Client: The target is a DUF4376 domain-containing protein from Pseudomonas: RGVDLMSVYVRIYADKVVEQIETNGDISTMYPPTLVWVCVDHLDPLPRQGWLAKEQGGEWLFSPELPITATPETQAVAIAAERFMHEAGGVIVDGLTIETTRDSQTLIAGMGLSAIVDPEYRCNFKSANGFVEIDAPRILAIAKAVRTHVQACFDRERELLLAIDSGNYRPEMLTEGWPDVPPVPEPGL

My starting nanobody, numbered sequentially along its chain, is: QVQLQESGGGLVQAGGSLRLSCTTSGFTDDPYIISWFRQAPGEEREFVGAIRWVGGLTDYADSVEGRFTISRDNAKNTFYLQMNSLKTEDTAVYYCARARPGGFKIRYESSYDVWGQGTQVTVSS

Here is the predicted structure of the unmutated complex.
Amino acid sequence: RGVDLMSVYVRIYADKVVEQIETNGDISTMYPPTLVWVCVDHLDPLPRQGWLAKEQGGEWLFSPELPITATPETQAVAIAAERFMHEAGGVIVDGLTIETTRDSQTLIAGMGLSAIVDPEYRCNFKSANGFVEIDAPRILAIAKAVRTHVQACFDRERELLLAIDSGNYRPEMLTEGWPDVPPVPEPGL
Amino acid sequence: QVQLQESGGGLVQAGGSLRLSCTTSGFTDDPYIISWFRQAPGEEREFVGAIRWVGGLTDYADSVEGRFTISRDNAKNTFYLQMNSLKTEDTAVYYCARARPGGFKIRYESSYDVWGQGTQVTVSS
């Protein structure tokens, strides 16, 4: 036949659309009978791979796969989790890579207090590059840089929460705008 | 102490499907990211996909986008990799991994400090 009517079928597995084809053939002769194929010509929009599929009352119902209910509350929790990951992302101070995990923040705050009360304070600091002896002025520079980084992470979290409240939040914003994403090459700084 | 164990690997024909499981233990309440990587014979380990525990945001390598889906089951401390429309080039040892604190560059294996032992997936033509 020169002009064949094509039908669109989707294959369902584990409550999801896993395949979509267009054919003029008889599905029952093309594939094993254990596979679940459903003609979806009558649907608009057509179900696509990844969509949820449920059978109710002898009919198949399709919906786009959505994240678990996106509410202001669930978005805020995801943003705080992302902030936590960036908060721990580290900073570079005068060539030293400084951990910024919660434990490291606590240790650095303690060293900062010692450096404030004793200008002659010195300690051996464990960096990613090994141990280095640092004096009070350098300790204070490290403590300030760590605090600045942590504050920038919380400032970004606040910006995202305001975007939720104003209706301007987009899901891709979750991974954008954090302070530890360098925009340019570092060599020669 | 965080531990990960993969399971569900095996032999499957091209075009088929397979579901891998990653069972977790020793996790705290802190946020984390779980990822799947794979390593074909003679190749570098490559990123397959990731899921954030909080919020469930996923990210996938271009080579598997639309075919693979990562999900989780909170009640069983288990993450899944559903692999559909499998190709012979998907043959590899598949690993799950957890990002270290600060490991937000999820596509790089250096962001991960806890790895499972791997499970073999073989896709025959």

Consultant: All structures and outcomes here are computed predictions, so real binding may differ.

Client: How would changing Arg52 to Gln affect the binder's engagement with the target?

Consultant: It greatly weakens predicted engagement. Arg52, in the binder's CDR2 loop, forms a salt bridge with target Glu82. Neutral Gln cannot supply that charge pairing, which probably explains why this candidate has no reliable placement.

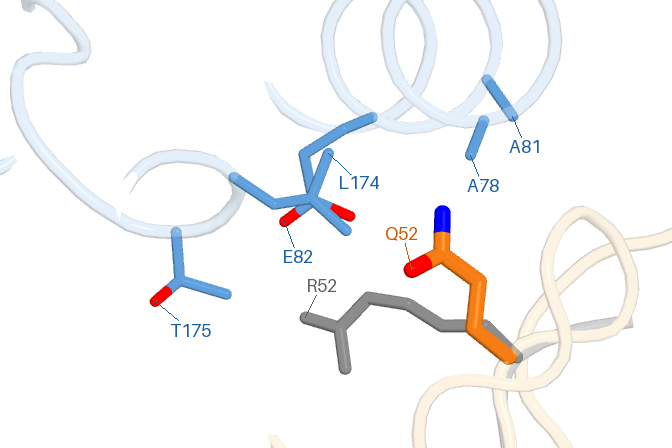
Arg52 (gray) to Gln (orange) is overlaid on the parent pose, with target residues including Glu82 and Leu174 in blue. Throughout, dashed lines are the polar contacts of just the one model drawn; a bond that most other predictions lack is treated as absent in the text.

Client: True or false: the Val54 to Tyr candidate binds less tightly than the parent sequence.

Consultant: False; predicted binding is roughly equal. In CDR2, Val54 rests against target Val77, Ala78 and Ala81. Tyr gives up Val77 but reaches target Met85 and hydrogen-bonds to Glu82, while a shift brings binder Leu57 onto target Leu174. The extra contacts bring no clear advantage, so Val stays.

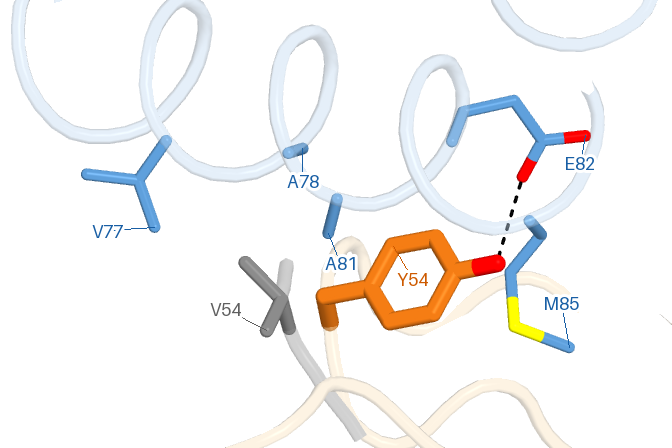
Val54 to Tyr is shown with target Val77, Ala78, Ala81, Glu82 and Met85.

Client: So if I introduce Trp53 to Tyr and Gly103 to Ala, does binding go down?

Consultant: No, it is predicted to go up. Neither aromatic at CDR2 position 53 contacts the target steadily, and CDR3 position 103 loses its faint touch on target Met85. The binder shifts, its Pro31 gaining target Met85 and its Val54 losing target Ala78. The benefit may be indirect, and neither change can be credited alone. Both enter the parent sequence.

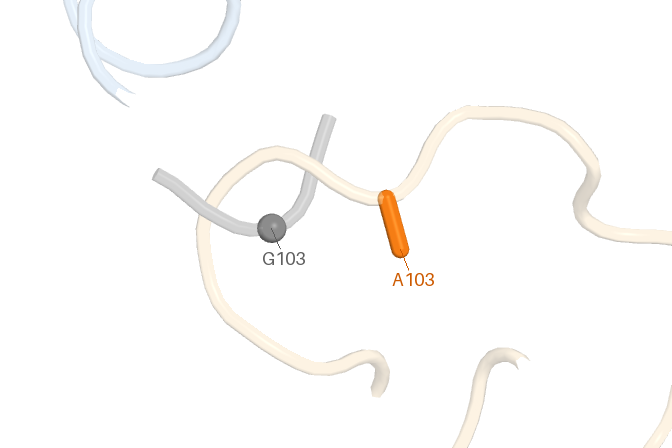
Gly103 to Ala is shown with no target residue close enough to draw.

Client: How would Lys105 to Met with Ser111 to His alter engagement?

Consultant: Modelled engagement weakens sharply. In CDR3, Lys105 lies against target Val184, which Ser111 only grazes. The candidate has no dependable pose; lost charge or the bulkier His could be responsible.

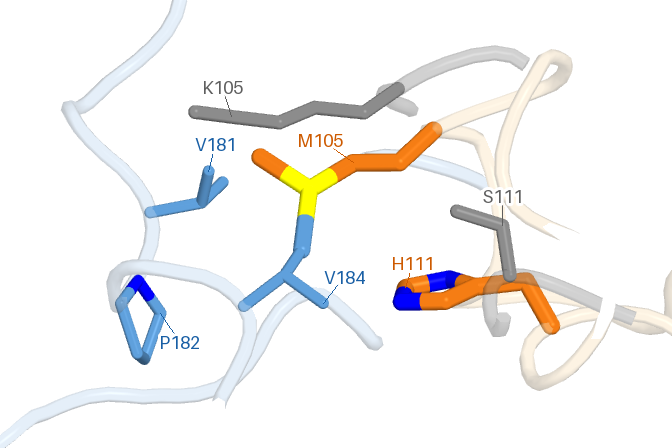
Lys105 to Met and Ser111 to His appear with target Val181, Pro182 and Val184.

Client: True or false: combining Arg100 to Gly, Phe104 to Tyr and Lys105 to Gln loosens binding.

Consultant: True, it is expected to bind far less tightly. These CDR3 residues respectively brush target Pro185, cover Met85 and His86, and meet Val184. The changes remove two positive charges and add a hydroxyl at a packing site, but without a trustworthy pose the cause remains open.

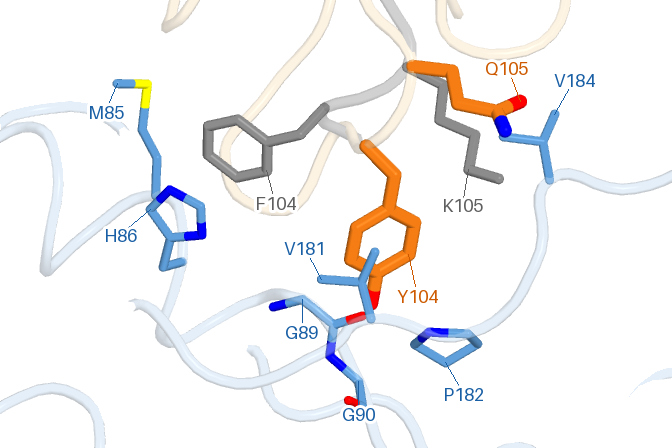
Phe104 to Tyr and Lys105 to Gln are overlaid on the parent pose near target Met85, His86 and Val184.

Client: If I introduce Pro31 to Tyr and Phe104 to Leu, does binding go down?

Consultant: Yes, predicted binding drops steeply. Leu104 still meets target Met85 and His86. In CDR1, however, Tyr31 keeps target Ala81 and Phe84 but loses Met85, and binder Asp30 leaves Phe84. Binder Tyr108 does gain target Val184. Proline's rigid ring may help seat CDR1, though its effect is not isolated.

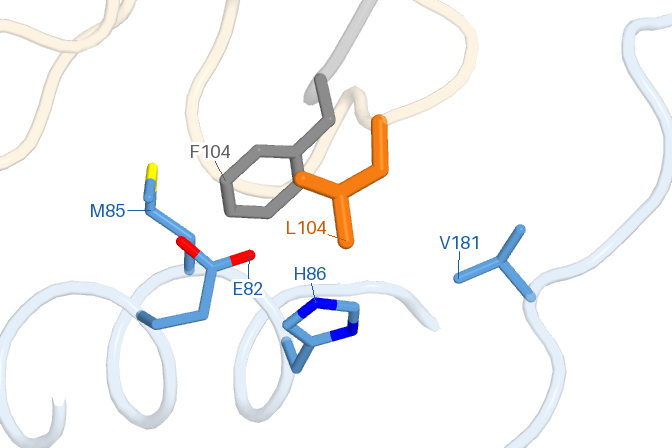
Phe104 to Leu appears with target Glu82, Met85, His86 and Val181.

Client: What would Arg100 to Pro do to engagement?

Consultant: It greatly weakens computed engagement, leaving no convincing placement. Binder Arg100 only skims target Pro185, so that contact explains little. Proline restricts the backbone and may distort CDR3.

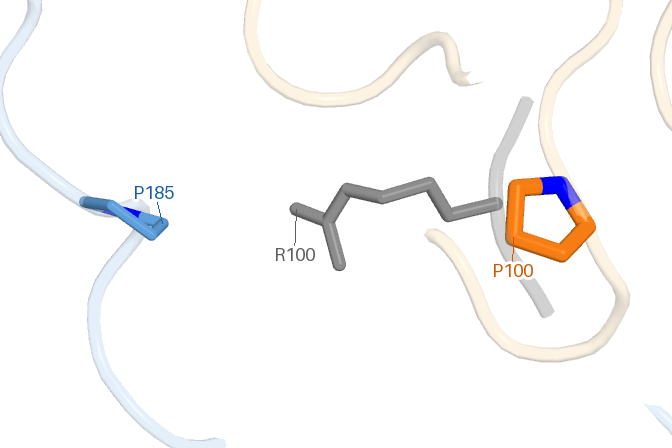
Arg100 to Pro is overlaid on the parent pose beside target Pro185.

Client: True or false: the Ala99 to Asn candidate binds less tightly than the parent sequence.

Consultant: False; it is predicted to bind more tightly, and Asn99 is carried forward. Neither side chain at this CDR3 position holds a steady target contact, and binder Ile33 slips off target Met85 as the pose moves. The contacts do not explain the gain; an effect on loop shape is possible.

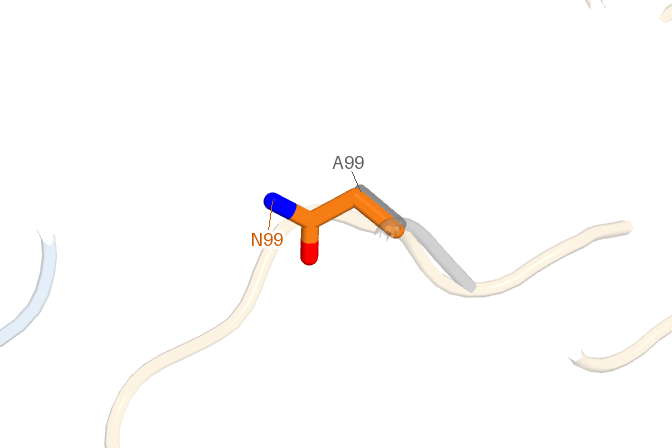
Ala99 to Asn is shown with the parent overlaid on the new pose and no target residue nearby.

Client: So if I change Lys105 to Arg, does binding fall?

Consultant: No, it holds steady in the prediction. Lys packs against target Val184, whereas Arg only grazes Pro183 and Val184. Their shared positive charge may matter more than that packing. The parent sequence keeps Lys.

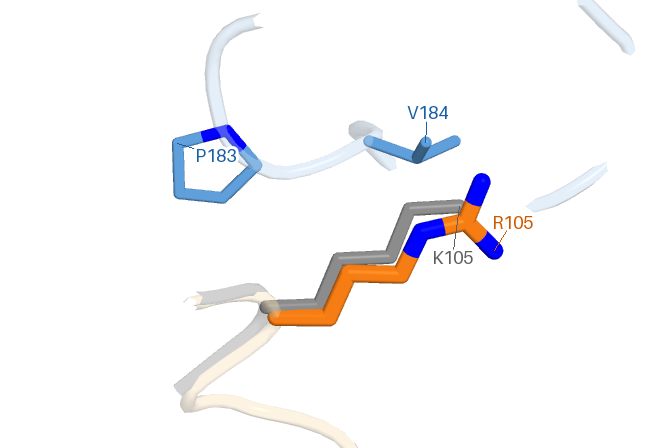
Lys105 to Arg appears near target Pro183 and Val184, with the parent overlaid on the new pose.

Client: How would Pro31 to Ala, Arg100 to Glu and Lys105 to Asp affect engagement?

Consultant: Expected engagement becomes much weaker, with no reliable pose. Binder Pro31 sits against target Ala81, Phe84 and Met85, while Lys105 and, faintly, Arg100 meet target Val184. Losing the ring could cost packing, and reversing two charges could unsettle CDR3.

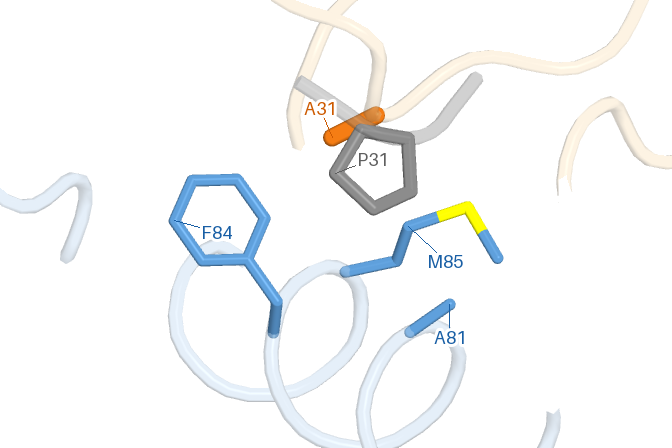
Pro31 to Ala is overlaid on the parent pose beside target Ala81, Phe84 and Met85.

Client: True or false: Tyr32 to Phe with Ser110 to Asn loosens binding.

Consultant: False; modelled binding is about equal. Either ring at CDR1 position 32 just brushes target Met85. CDR3 position 110 trades packing against target Pro187 for a hydrogen bond to the target's Pro185 backbone, plausibly an even exchange. Neither change is kept.

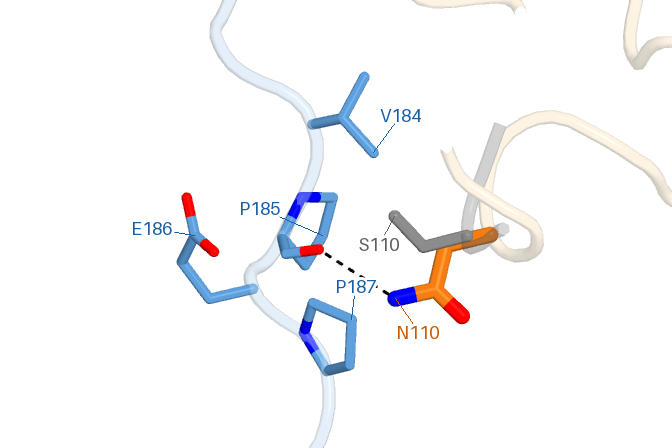
Ser110 to Asn appears with target Val184, Pro185, Glu186 and Pro187.

Client: If I introduce Val54 to Tyr and Gly102 to Glu, does binding go down?

Consultant: Yes, it is predicted to drop sharply. Binder position 54 retains target Val77 and Ala81. In CDR3, Gly102 lightly touches target Met85, Ala88 and Gly89, whereas Glu presses on Ala88. The binder shifts: its Ile33 replaces its Pro31 on target Met85, and its Phe104 reaches target Val181. Since Tyr54 is tolerated in the starting sequence, I suspect Glu's bulk or charge.

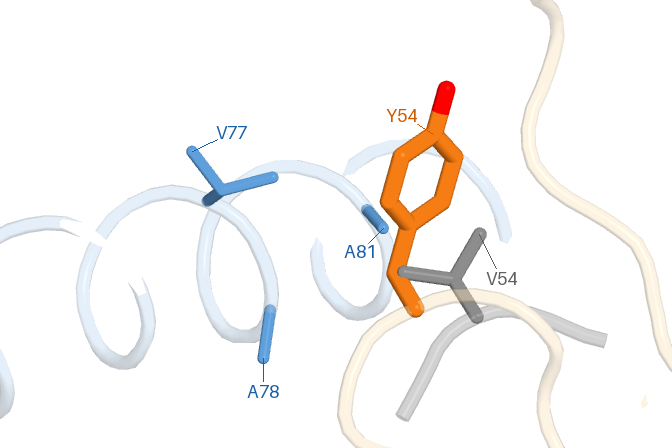
Val54 to Tyr appears with target Val77, Ala78 and Ala81.

Client: How would Gly55 to Pro and Tyr108 to Arg change engagement?

Consultant: They weaken predicted engagement greatly. In CDR2, Gly55 skims target Pro67 and Ala78, while Pro settles against target Ala78 and Leu174 in a shifted pose. CDR3 position 108 has no steady contact either way. The contacts do not account for the loss, though proline might strain CDR2.

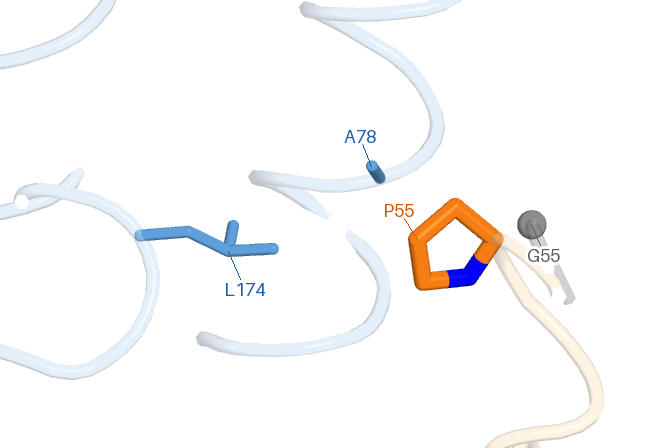
Gly55 to Pro appears near target Ala78 and Leu174, with the parent overlaid on the new pose.

Client: True or false: a candidate with Asp30 to Glu, Arg100 to Leu and Phe104 to Val binds less tightly.

Consultant: False; computed binding is roughly equal. Glu30 keeps target Phe84, Leu100 loses a faint touch on target Val184, and Val104 retains target Met85 and His86 while adding Val181. After a shift, binder Ile33, Leu57 and Lys105 gain target Met85, Leu174 and Val181, respectively. Neither Arg100's charge nor Phe104's ring seems essential here, but the parent sequence stands.

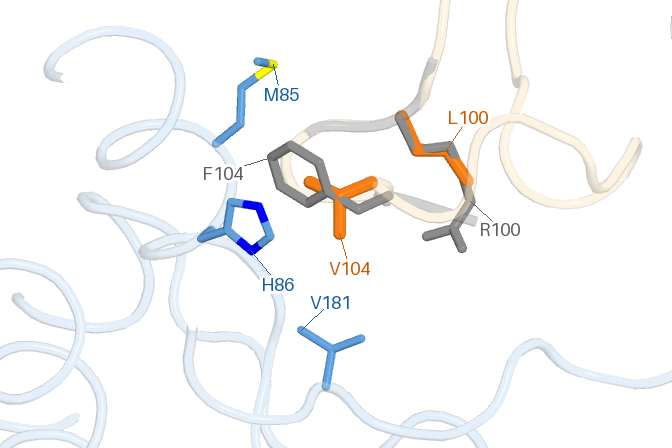
Phe104 to Val and Arg100 to Leu appear with target Met85, His86 and Val181, the parent overlaid on the new pose.

Client: So if I introduce Ala103 to Gly, Phe104 to Val and Lys105 to Arg, does binding go down?

Consultant: No, predicted binding goes up, and all three enter the parent sequence. Position 103 still has no steady contact, and Val104 keeps target Met85 and His86. Position 105 moves from target Val184 to Val181, where Arg both packs and hydrogen-bonds to the backbone. Binder Ile33 regains target Met85 as the pose adjusts. The smaller Val may give Arg room, but the contributions cannot be separated.

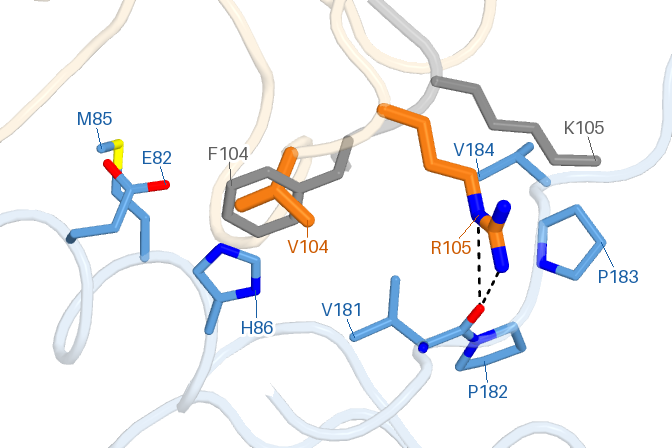
Phe104 to Val and Lys105 to Arg appear with target Met85, His86, Val181 and Val184.

Client: How would Val54 to Leu with Arg105 to Gly affect engagement?

Consultant: Modelled engagement weakens severely, leaving no credible placement. Gly lacks the side chain with which binder Arg105 grips target Val181, a likely cost. Leu might also fit less well than Val against target Val77 and Ala81. Neither change is kept.

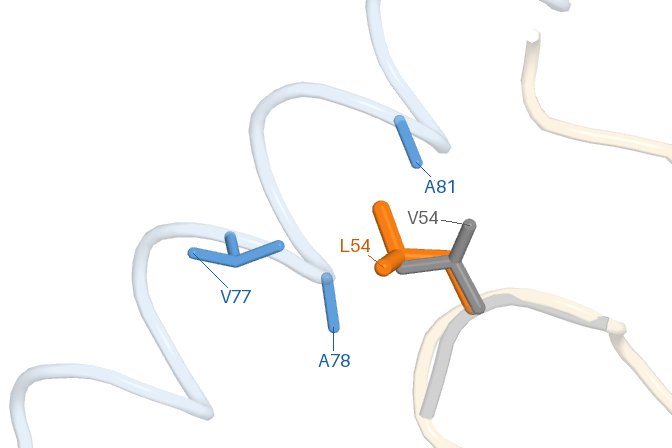
Val54 to Leu is overlaid on the parent pose beside target Val77, Ala78 and Ala81.

Client: Which candidate ranks highest overall?

Consultant: The one differing from the start by Trp53 to Tyr, Ala99 to Asn, Phe104 to Val and Lys105 to Arg. Its predicted binding is far better than the start's, and its sequence is: QVQLQESGGGLVQAGGSLRLSCTTSGFTDDPYIISWFRQAPGEEREFVGAIRYVGGLTDYADSVEGRFTISRDNAKNTFYLQMNSLKTEDTAVYYCARNRPGGVRIRYESSYDVWGQGTQVTVSS

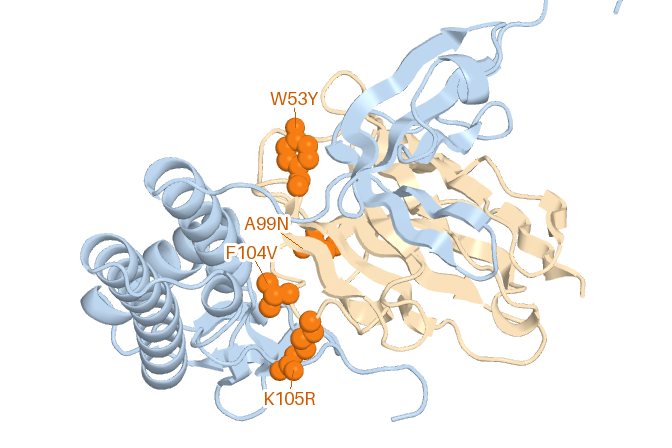
The whole complex shows the target in pale blue, the binder in pale orange and the changed side chains as orange spheres.

Client: What does this target want from a binder?

Consultant: The predictions favor compact nonpolar side chains against its largely hydrophobic helical face: binder Pro31 on target Ala81, Phe84 and Met85, Ile33 on target Met85, Val54 on target Val77 and Ala81, and Val104 on target Met85 and His86. They also favor two positive binder residues, Arg52 pairing with target Glu82 and Arg105 bonding to the backbone of target Val181. Further packing comes from binder Asp30 on target Phe84, Leu57 on target Leu174, and Arg100 and Ser110 on target Val184. Binder Asn99 appears to help indirectly.

They argue most directly against neutralizing binder Arg52 or putting proline at 100. Candidates that replace Pro31, Gly55 or Gly102, or lose the positive charge at 105, also fare much worse, though always alongside other changes. Extra contacts alone do not ensure better predicted binding.